User: What surface does this minibinder cover on cellular retinoic acid-binding protein 1?

Target: MDGWTKESVCREAAEETEDQSHTPGREMANFSGTWKMRSSENFDELLKALGVNAMLRKVAVAAASKPHVEIKQDGEHFYIKTSTTVRTTEISFQIGEEFNEETVDGRKCKSLATWETENKIYCKQTLVSGNGPKTFWSRELKGDELILVSLVI

Starting binder: GPPPPKEEEEEELPIPISQEQYEFLADLLIILPEISRELVKEIIRAAKKGDPKKAIKLIKELISIRKFEAKIMRAIMRYLQQ

The two are predicted to dock like this:
């Protein structure tokens, strides 16, 4: 299970806006919406494993707010904005077309997103330098949950 | 002299951290210095008010934050080395 990460986020409590942007007969999922991490338990357990006392874990989790994710999808075009207390990351891409991205540690990569299933997008990432591991991410819709997985190969 | 400080290996993670865990820890390295600066201001205020017990308590909290930062840096270093 090396390099595996699995997180889920929930769509924010609804406005009455239209969240159902599926097309009858062609049932690719629509990921549009505002998404908020369901739980910070993963981060608390990480800090506990690092030996951080309970008070500092509480302060740290509260100070480093859970990511908010905004997804705008128009057909095969995606815009994804991820925000935390201290950073914002934005990507825009077309399914099937290579795009530029940066790893979380700032290294440039080429990314290619494709539909793995009707409700799951898989993105392969390759460092531009050619040195280092290959990575991927996937995003899958399951009802009101967006399941995010990251893996280093 | 005092006994040597414990080595940090007892606090090591048994497995590599994930990308999302790395991002969280990296954000903390940006945030914790801001918390530290606010604690220093509170330490100075407590000392000016003649409340050394409060000042000492706050200094102990600051020391804990510095140790926390060291743990984060080690975890980040392991992630970058994989």

Model: Its two helices cover a hydrophobic patch on the target's helices and reach a rim with charged residues. Structures and binding effects here are all computed, with no binder made or tested.

User: Give a verdict on binder edits F24Q and A75I: tighter, looser, or the same?

Model: Phe24 nestles among target Phe43, Leu47, Val61 and Ala64, while Ala75 meets target Leu50. Far looser, by prediction. No reliable pose emerges, perhaps because polar glutamine suits that greasy pocket poorly.

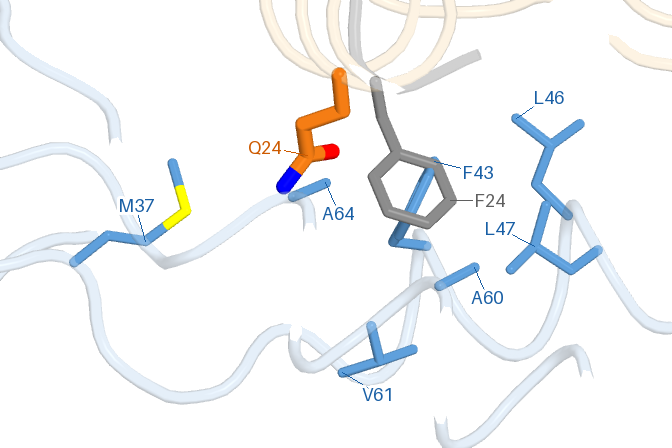
F24Q near target Phe43 and Leu47, with the old side chain gray, the new orange and target residues blue. Here and below, any dashes link polar atoms that lie close in one sampled model; a bond that most other predictions lack is treated as absent in the text.

User: Do S18A, Q19M and Q21M improve or worsen binding?

Model: Ser18 grazes target Trp4, Gln19 meets target Val104, and Gln21 hydrogen-bonds to target Asn42. They worsen predicted binding greatly. Placement becomes uncertain, possibly because methionine cannot replace that hydrogen bond.

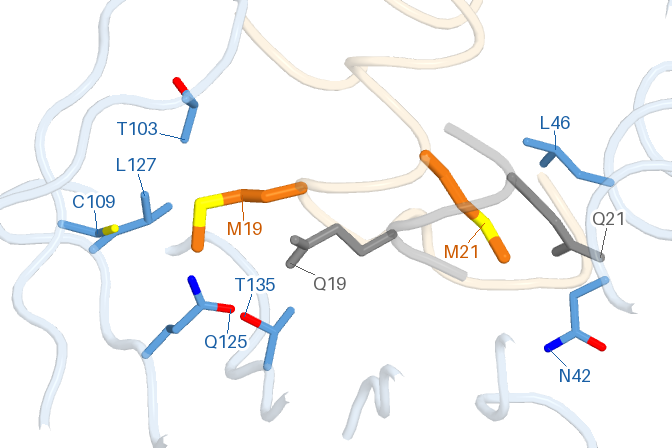
Q21M and Q19M with target Asn42, Leu46 and Thr103.

User: I only have budget for improvements. Does E12V, I15V, E20Q plus A26L qualify?

Model: Only Glu20 has a steady partner, target Leu148. It qualifies; predicted binding rises, making this the working design. On the first helix, Gln20 meets target Glu7 and Leu26 reaches target Val104 and Asp105, while Tyr22 gains a hydrogen bond to that aspartate. Extra burial and less negative charge may both help.

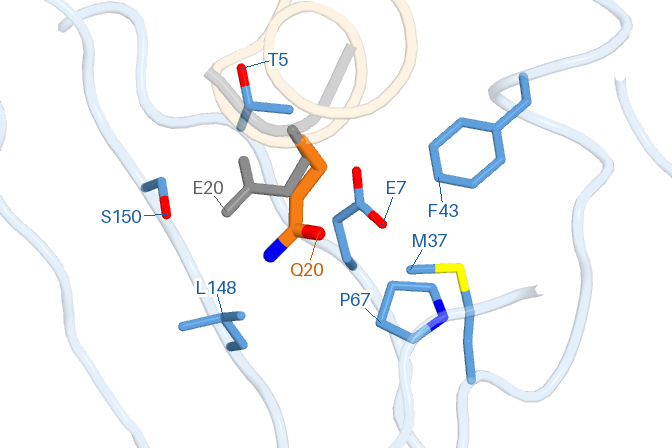
E20Q with target Glu7, Met37 and Leu148.

User: Rate D27A, L28A and F68K as positive, negative, or null for affinity.

Model: Asp27 hydrogen-bonds to target Thr84 and salt-bridges target Arg87. Leu28 touches target Ala60, and Phe68 covers target Leu47, Val52, Leu56 and Ala60. Strongly negative, as modelled. No convincing complex forms, plausibly because polar and hydrophobic anchors vanish together.

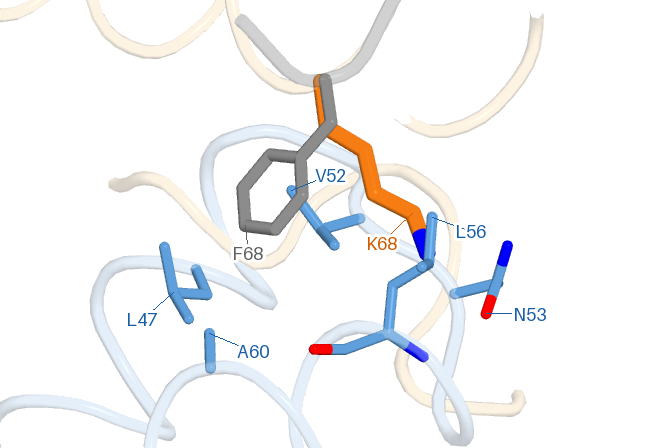
F68K overlaid on the earlier pose, near target Leu47, Val52 and Leu56.

User: Do F24Q and I35Y do anything to binding?

Model: Phe24 fills the pocket at target Phe43; Ile35 has no steady partner. Yes, they sharply weaken predicted binding. The pose is again unresolved, casting suspicion on the recurring F24Q.

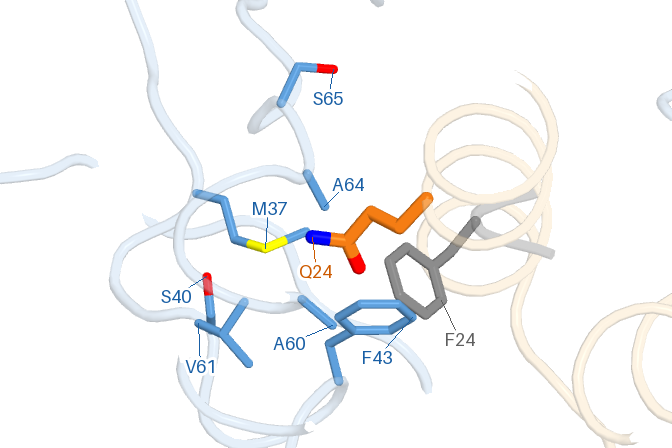
F24Q with target Phe43, Val61 and Ala64.

User: How would binding shift with I17H, S18G, Q19N and Y79F?

Model: Ile17, Ser18 and Gln19 touch target Leu46, Thr5 and Ser150 respectively; Tyr79 lacks steady contact. It is expected to weaken. The binder shifts, His17 meets target Glu101, and Phe24 loses target Val61. Altering the loop leading into the first helix may unsettle that helix.

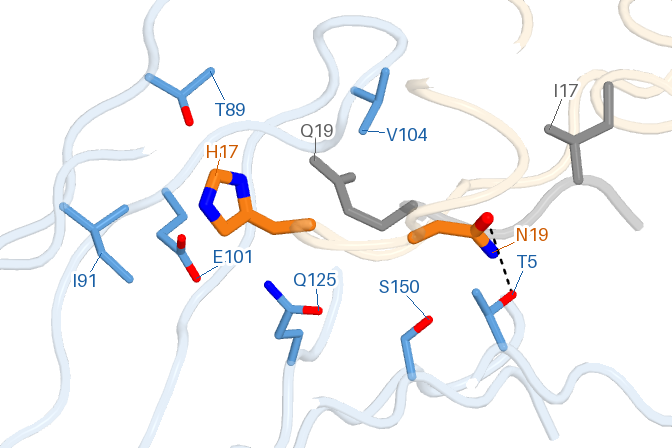
I17H and Q19N near target Glu101 and Ser150, with the old binder overlaid on the new pose.

User: Tighter, looser, or the same with F68K, K71W and Y79W?

Model: On the second helix, Phe68 covers the patch around target Val52, Lys71 hydrogen-bonds to target Gly51's backbone, and Tyr79 is unengaged. Much looser, computationally. No dependable pose remains; burying lysine's charge is a plausible cause, though the bulky tryptophans could contribute.

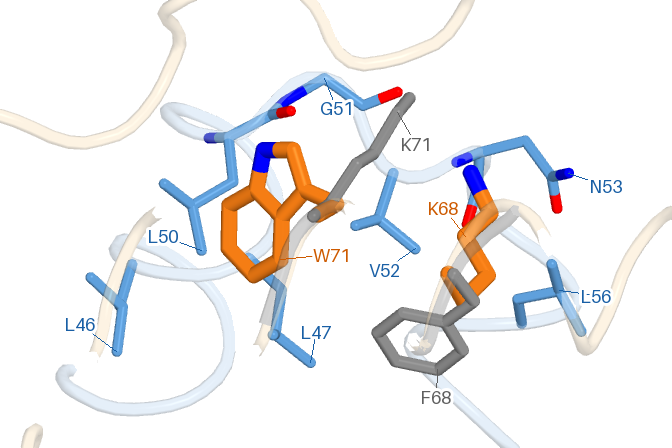
F68K and K71W overlaid on the earlier pose, near target Gly51 and Val52.

User: Do S18T, F24G, I31M and Q82Y improve or worsen things?

Model: Ser18 touches target Thr5, Phe24 occupies its pocket, Ile31 meets target Ala63, Ala64 and Val86, and Gln82 skims target Val152. They worsen predicted binding severely, leaving no clear fit. Glycine probably empties the pocket and destabilizes the helix.

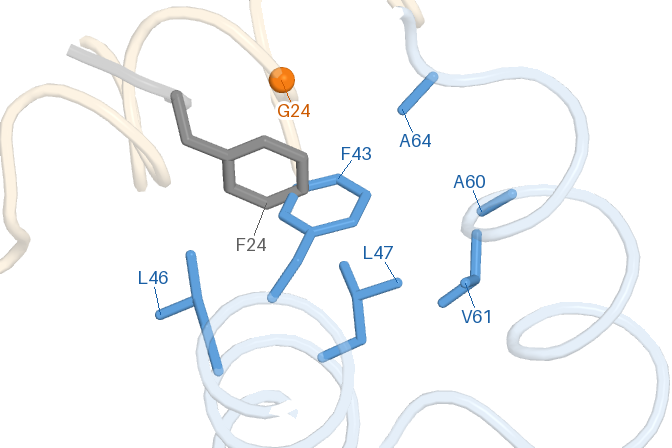
F24G with target Phe43, Leu47 and Val61.

User: Does R37K with I76K earn a place in my budget?

Model: Neither helical residue steadily touches the target. It does; computed binding goes up, and the working design takes both. Neither lysine finds a partner, although binder Glu11 now meets target Leu50. The contacts don't really explain the gain.

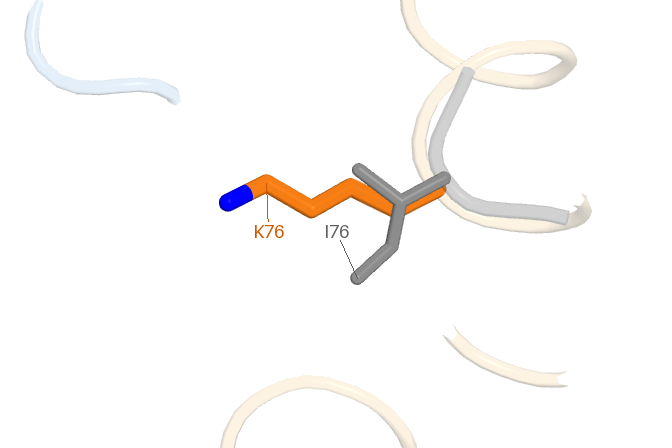
I76K, with no target residue near enough to draw.

User: Positive, negative, or null for E11D, F68L and A75I?

Model: Glu11 and Ala75 touch target Leu50; Phe68 spans target Leu47, Val52, Leu56 and Ala60. Positive, by prediction, so all three join the working design. Asp11 disengages, Ile75 keeps target Leu50, and Leu68 retains all but target Ala60. Binder Ser64 and Ile65 gain contacts, suggesting that the second helix seats better, though no edit can be credited alone.

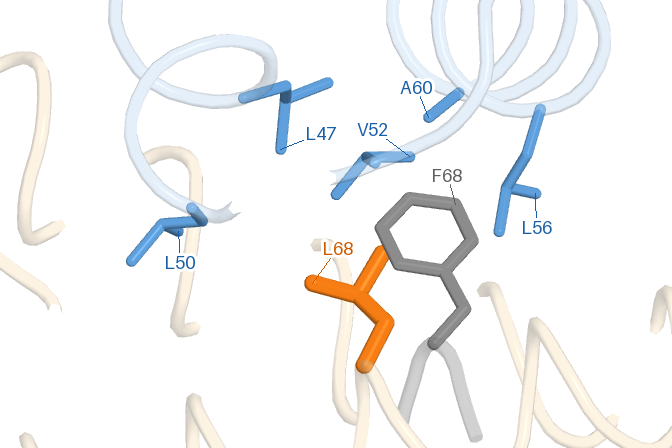
F68L with target Leu47, Val52 and Leu56.

User: Do P14Y, D27Y, L68V and Q82W have any effect?

Model: Pro14 brushes target Ala49, Asp27 bonds to target Thr84 and Arg87, Leu68 covers its patch, and Gln82 meets target Ile153. Yes, modelled binding is far weaker, with no trustworthy pose. Tyrosine forfeits the salt bridge, and valine may be too short.

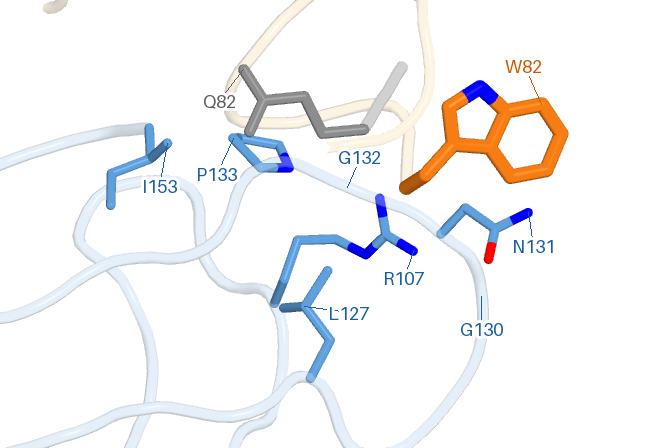
Q82W with target Arg107, Pro133 and Ile153.

User: How would binding move with I17V and E34G?

Model: Ile17 lightly contacts target Leu46 and Val152; Glu34 has no lasting partner. No real shift is predicted, so neither is kept. Val17 still grazes target Val152, and both positions seem peripheral.

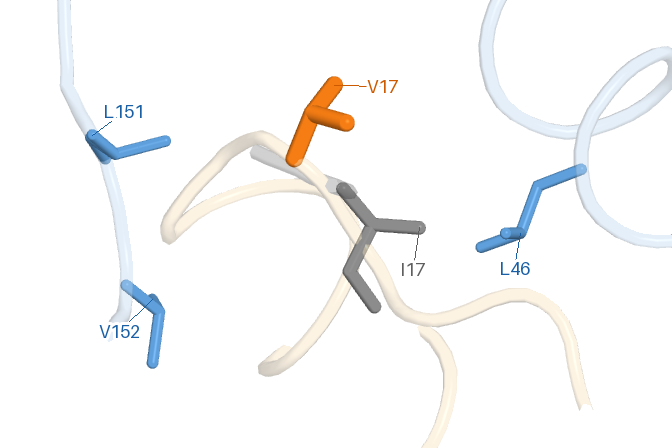
I17V with target Leu46 and Val152.

User: What is the verdict on L13F and L25K?

Model: Both leucines lean on target Leu50, and Leu25 also on target Leu46. Far looser, in the prediction. The variant finds no settled position, probably because lysine brings charge against these hydrophobic side chains.

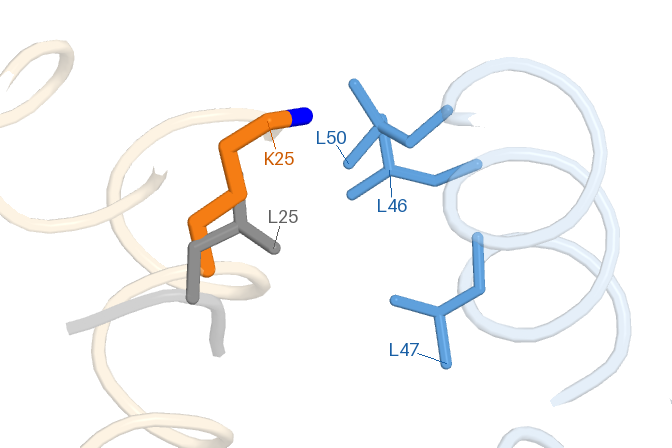
L25K overlaid on the earlier pose, near target Leu46 and Leu50.

User: Do P52K, I59T, S64A and I65V improve or worsen binding?

Model: Pro52 and Ile59 lack steady contacts, Ser64 hydrogen-bonds to target Asn53, and Ile65 touches target Leu56. Neither; the prediction is neutral, and the working design stands. Val65 preserves the packing, while Ala64 loses a bond that appears dispensable.

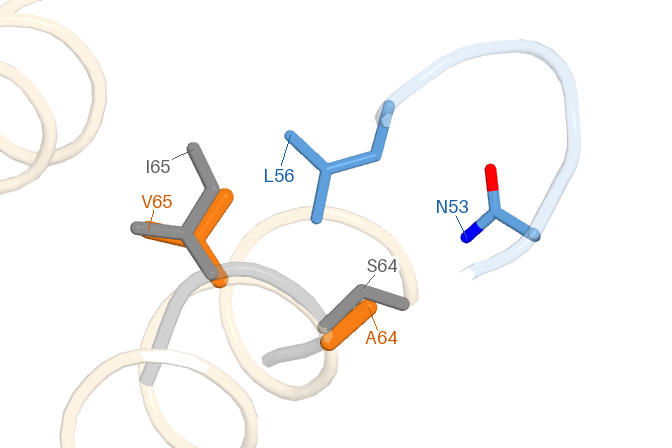
S64A and I65V with target Asn53 and Leu56.

User: Does F24L with Y79M qualify for my budget?

Model: Phe24 sits in its pocket; Tyr79 touches target Val152 and Ile153, with a backbone hydrogen bond to target Arg107. It doesn't; predicted binding is flat, so neither carries forward. Leu24 keeps only target Phe43, Met79 retains the bond, and binder Ile17 gains a backbone bond to target Ile153. A smaller hydrophobe may suffice, or new contacts may compensate.

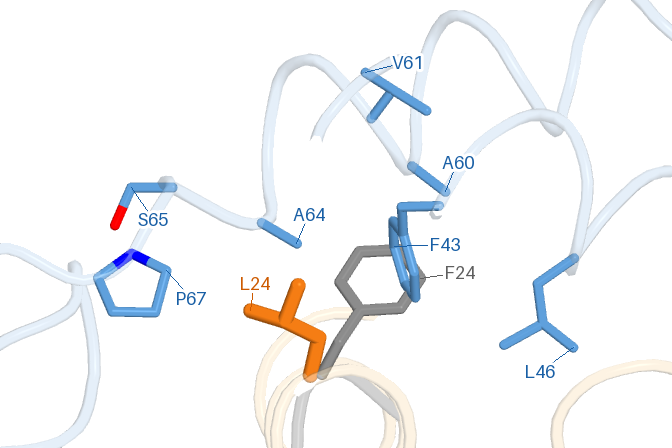
F24L with target Phe43, Val61 and Ala64.

User: How do you rate I17E, Q21M and Q82F for affinity?

Model: Ile17 skims target Leu46 and Val152, Gln21 hydrogen-bonds to target Asn42's backbone, and Gln82 touches target Ile153. Strongly negative, as computed. Glu17 disengages, Phe82 meets target Gly132 and Pro133, and Met21 packs without the bond. Binder Leu13 and Leu25 lose target Leu50. Both variants containing Q21M fare badly, hinting that the glutamine matters.

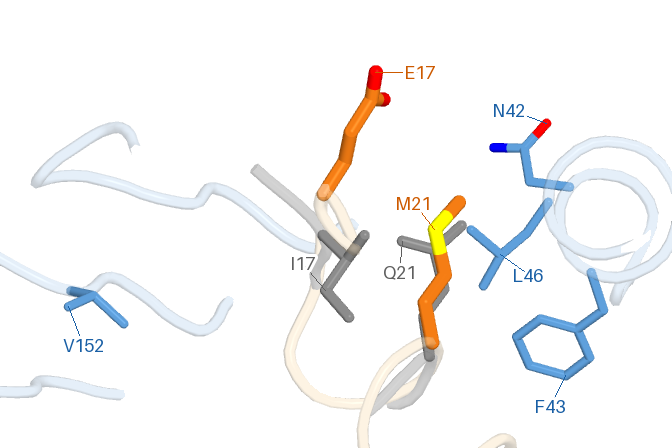
Q21M and I17E with target Asn42, Phe43 and Leu46.

User: Which design is best overall?

Model: The working design carrying E11D, E12V, I15V, E20Q, A26L, R37K, F68L, A75I and I76K. It is predicted to bind far better than the start, with a confidently modelled interface.

Its sequence: GPPPPKEEEEDVLPVPISQQQYEFLLDLLIILPEISKELVKEIIRAAKKGDPKKAIKLIKELISIRKLEAKIMRIKMRYLQQ

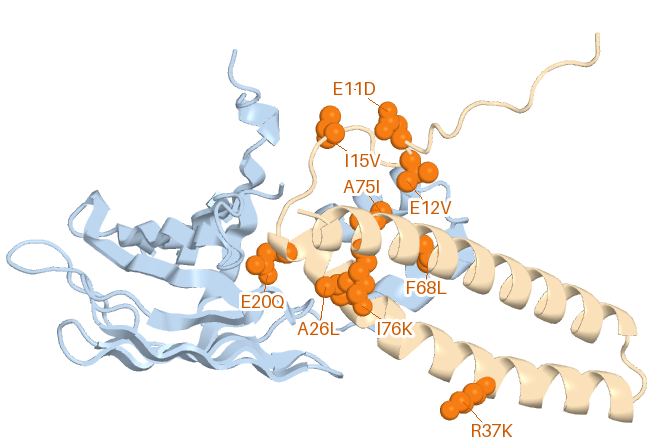
The final complex, with the target pale blue, the binder pale orange and changed side chains as orange spheres.

User: What does this target want from a binder?

Model: The predictions favor a hydrophobic center: binder Phe24, or perhaps leucine, against target Phe43; binder Leu25 and Ile75 against target Leu50; and binder Leu68 against target Leu47, Val52 and Leu56. Binder Leu26, Leu28 and Ile31 extend that packing.

At the rim, they favor an acid at binder position 27 for target Thr84 and Arg87, and a hydrogen-bonding glutamine at 21 for target Asn42. They disfavor losing those polar groups, placing glutamine or glycine at 24, or placing lysine at 25 or 68. Since every variant combines edits, each position's preference remains an inference.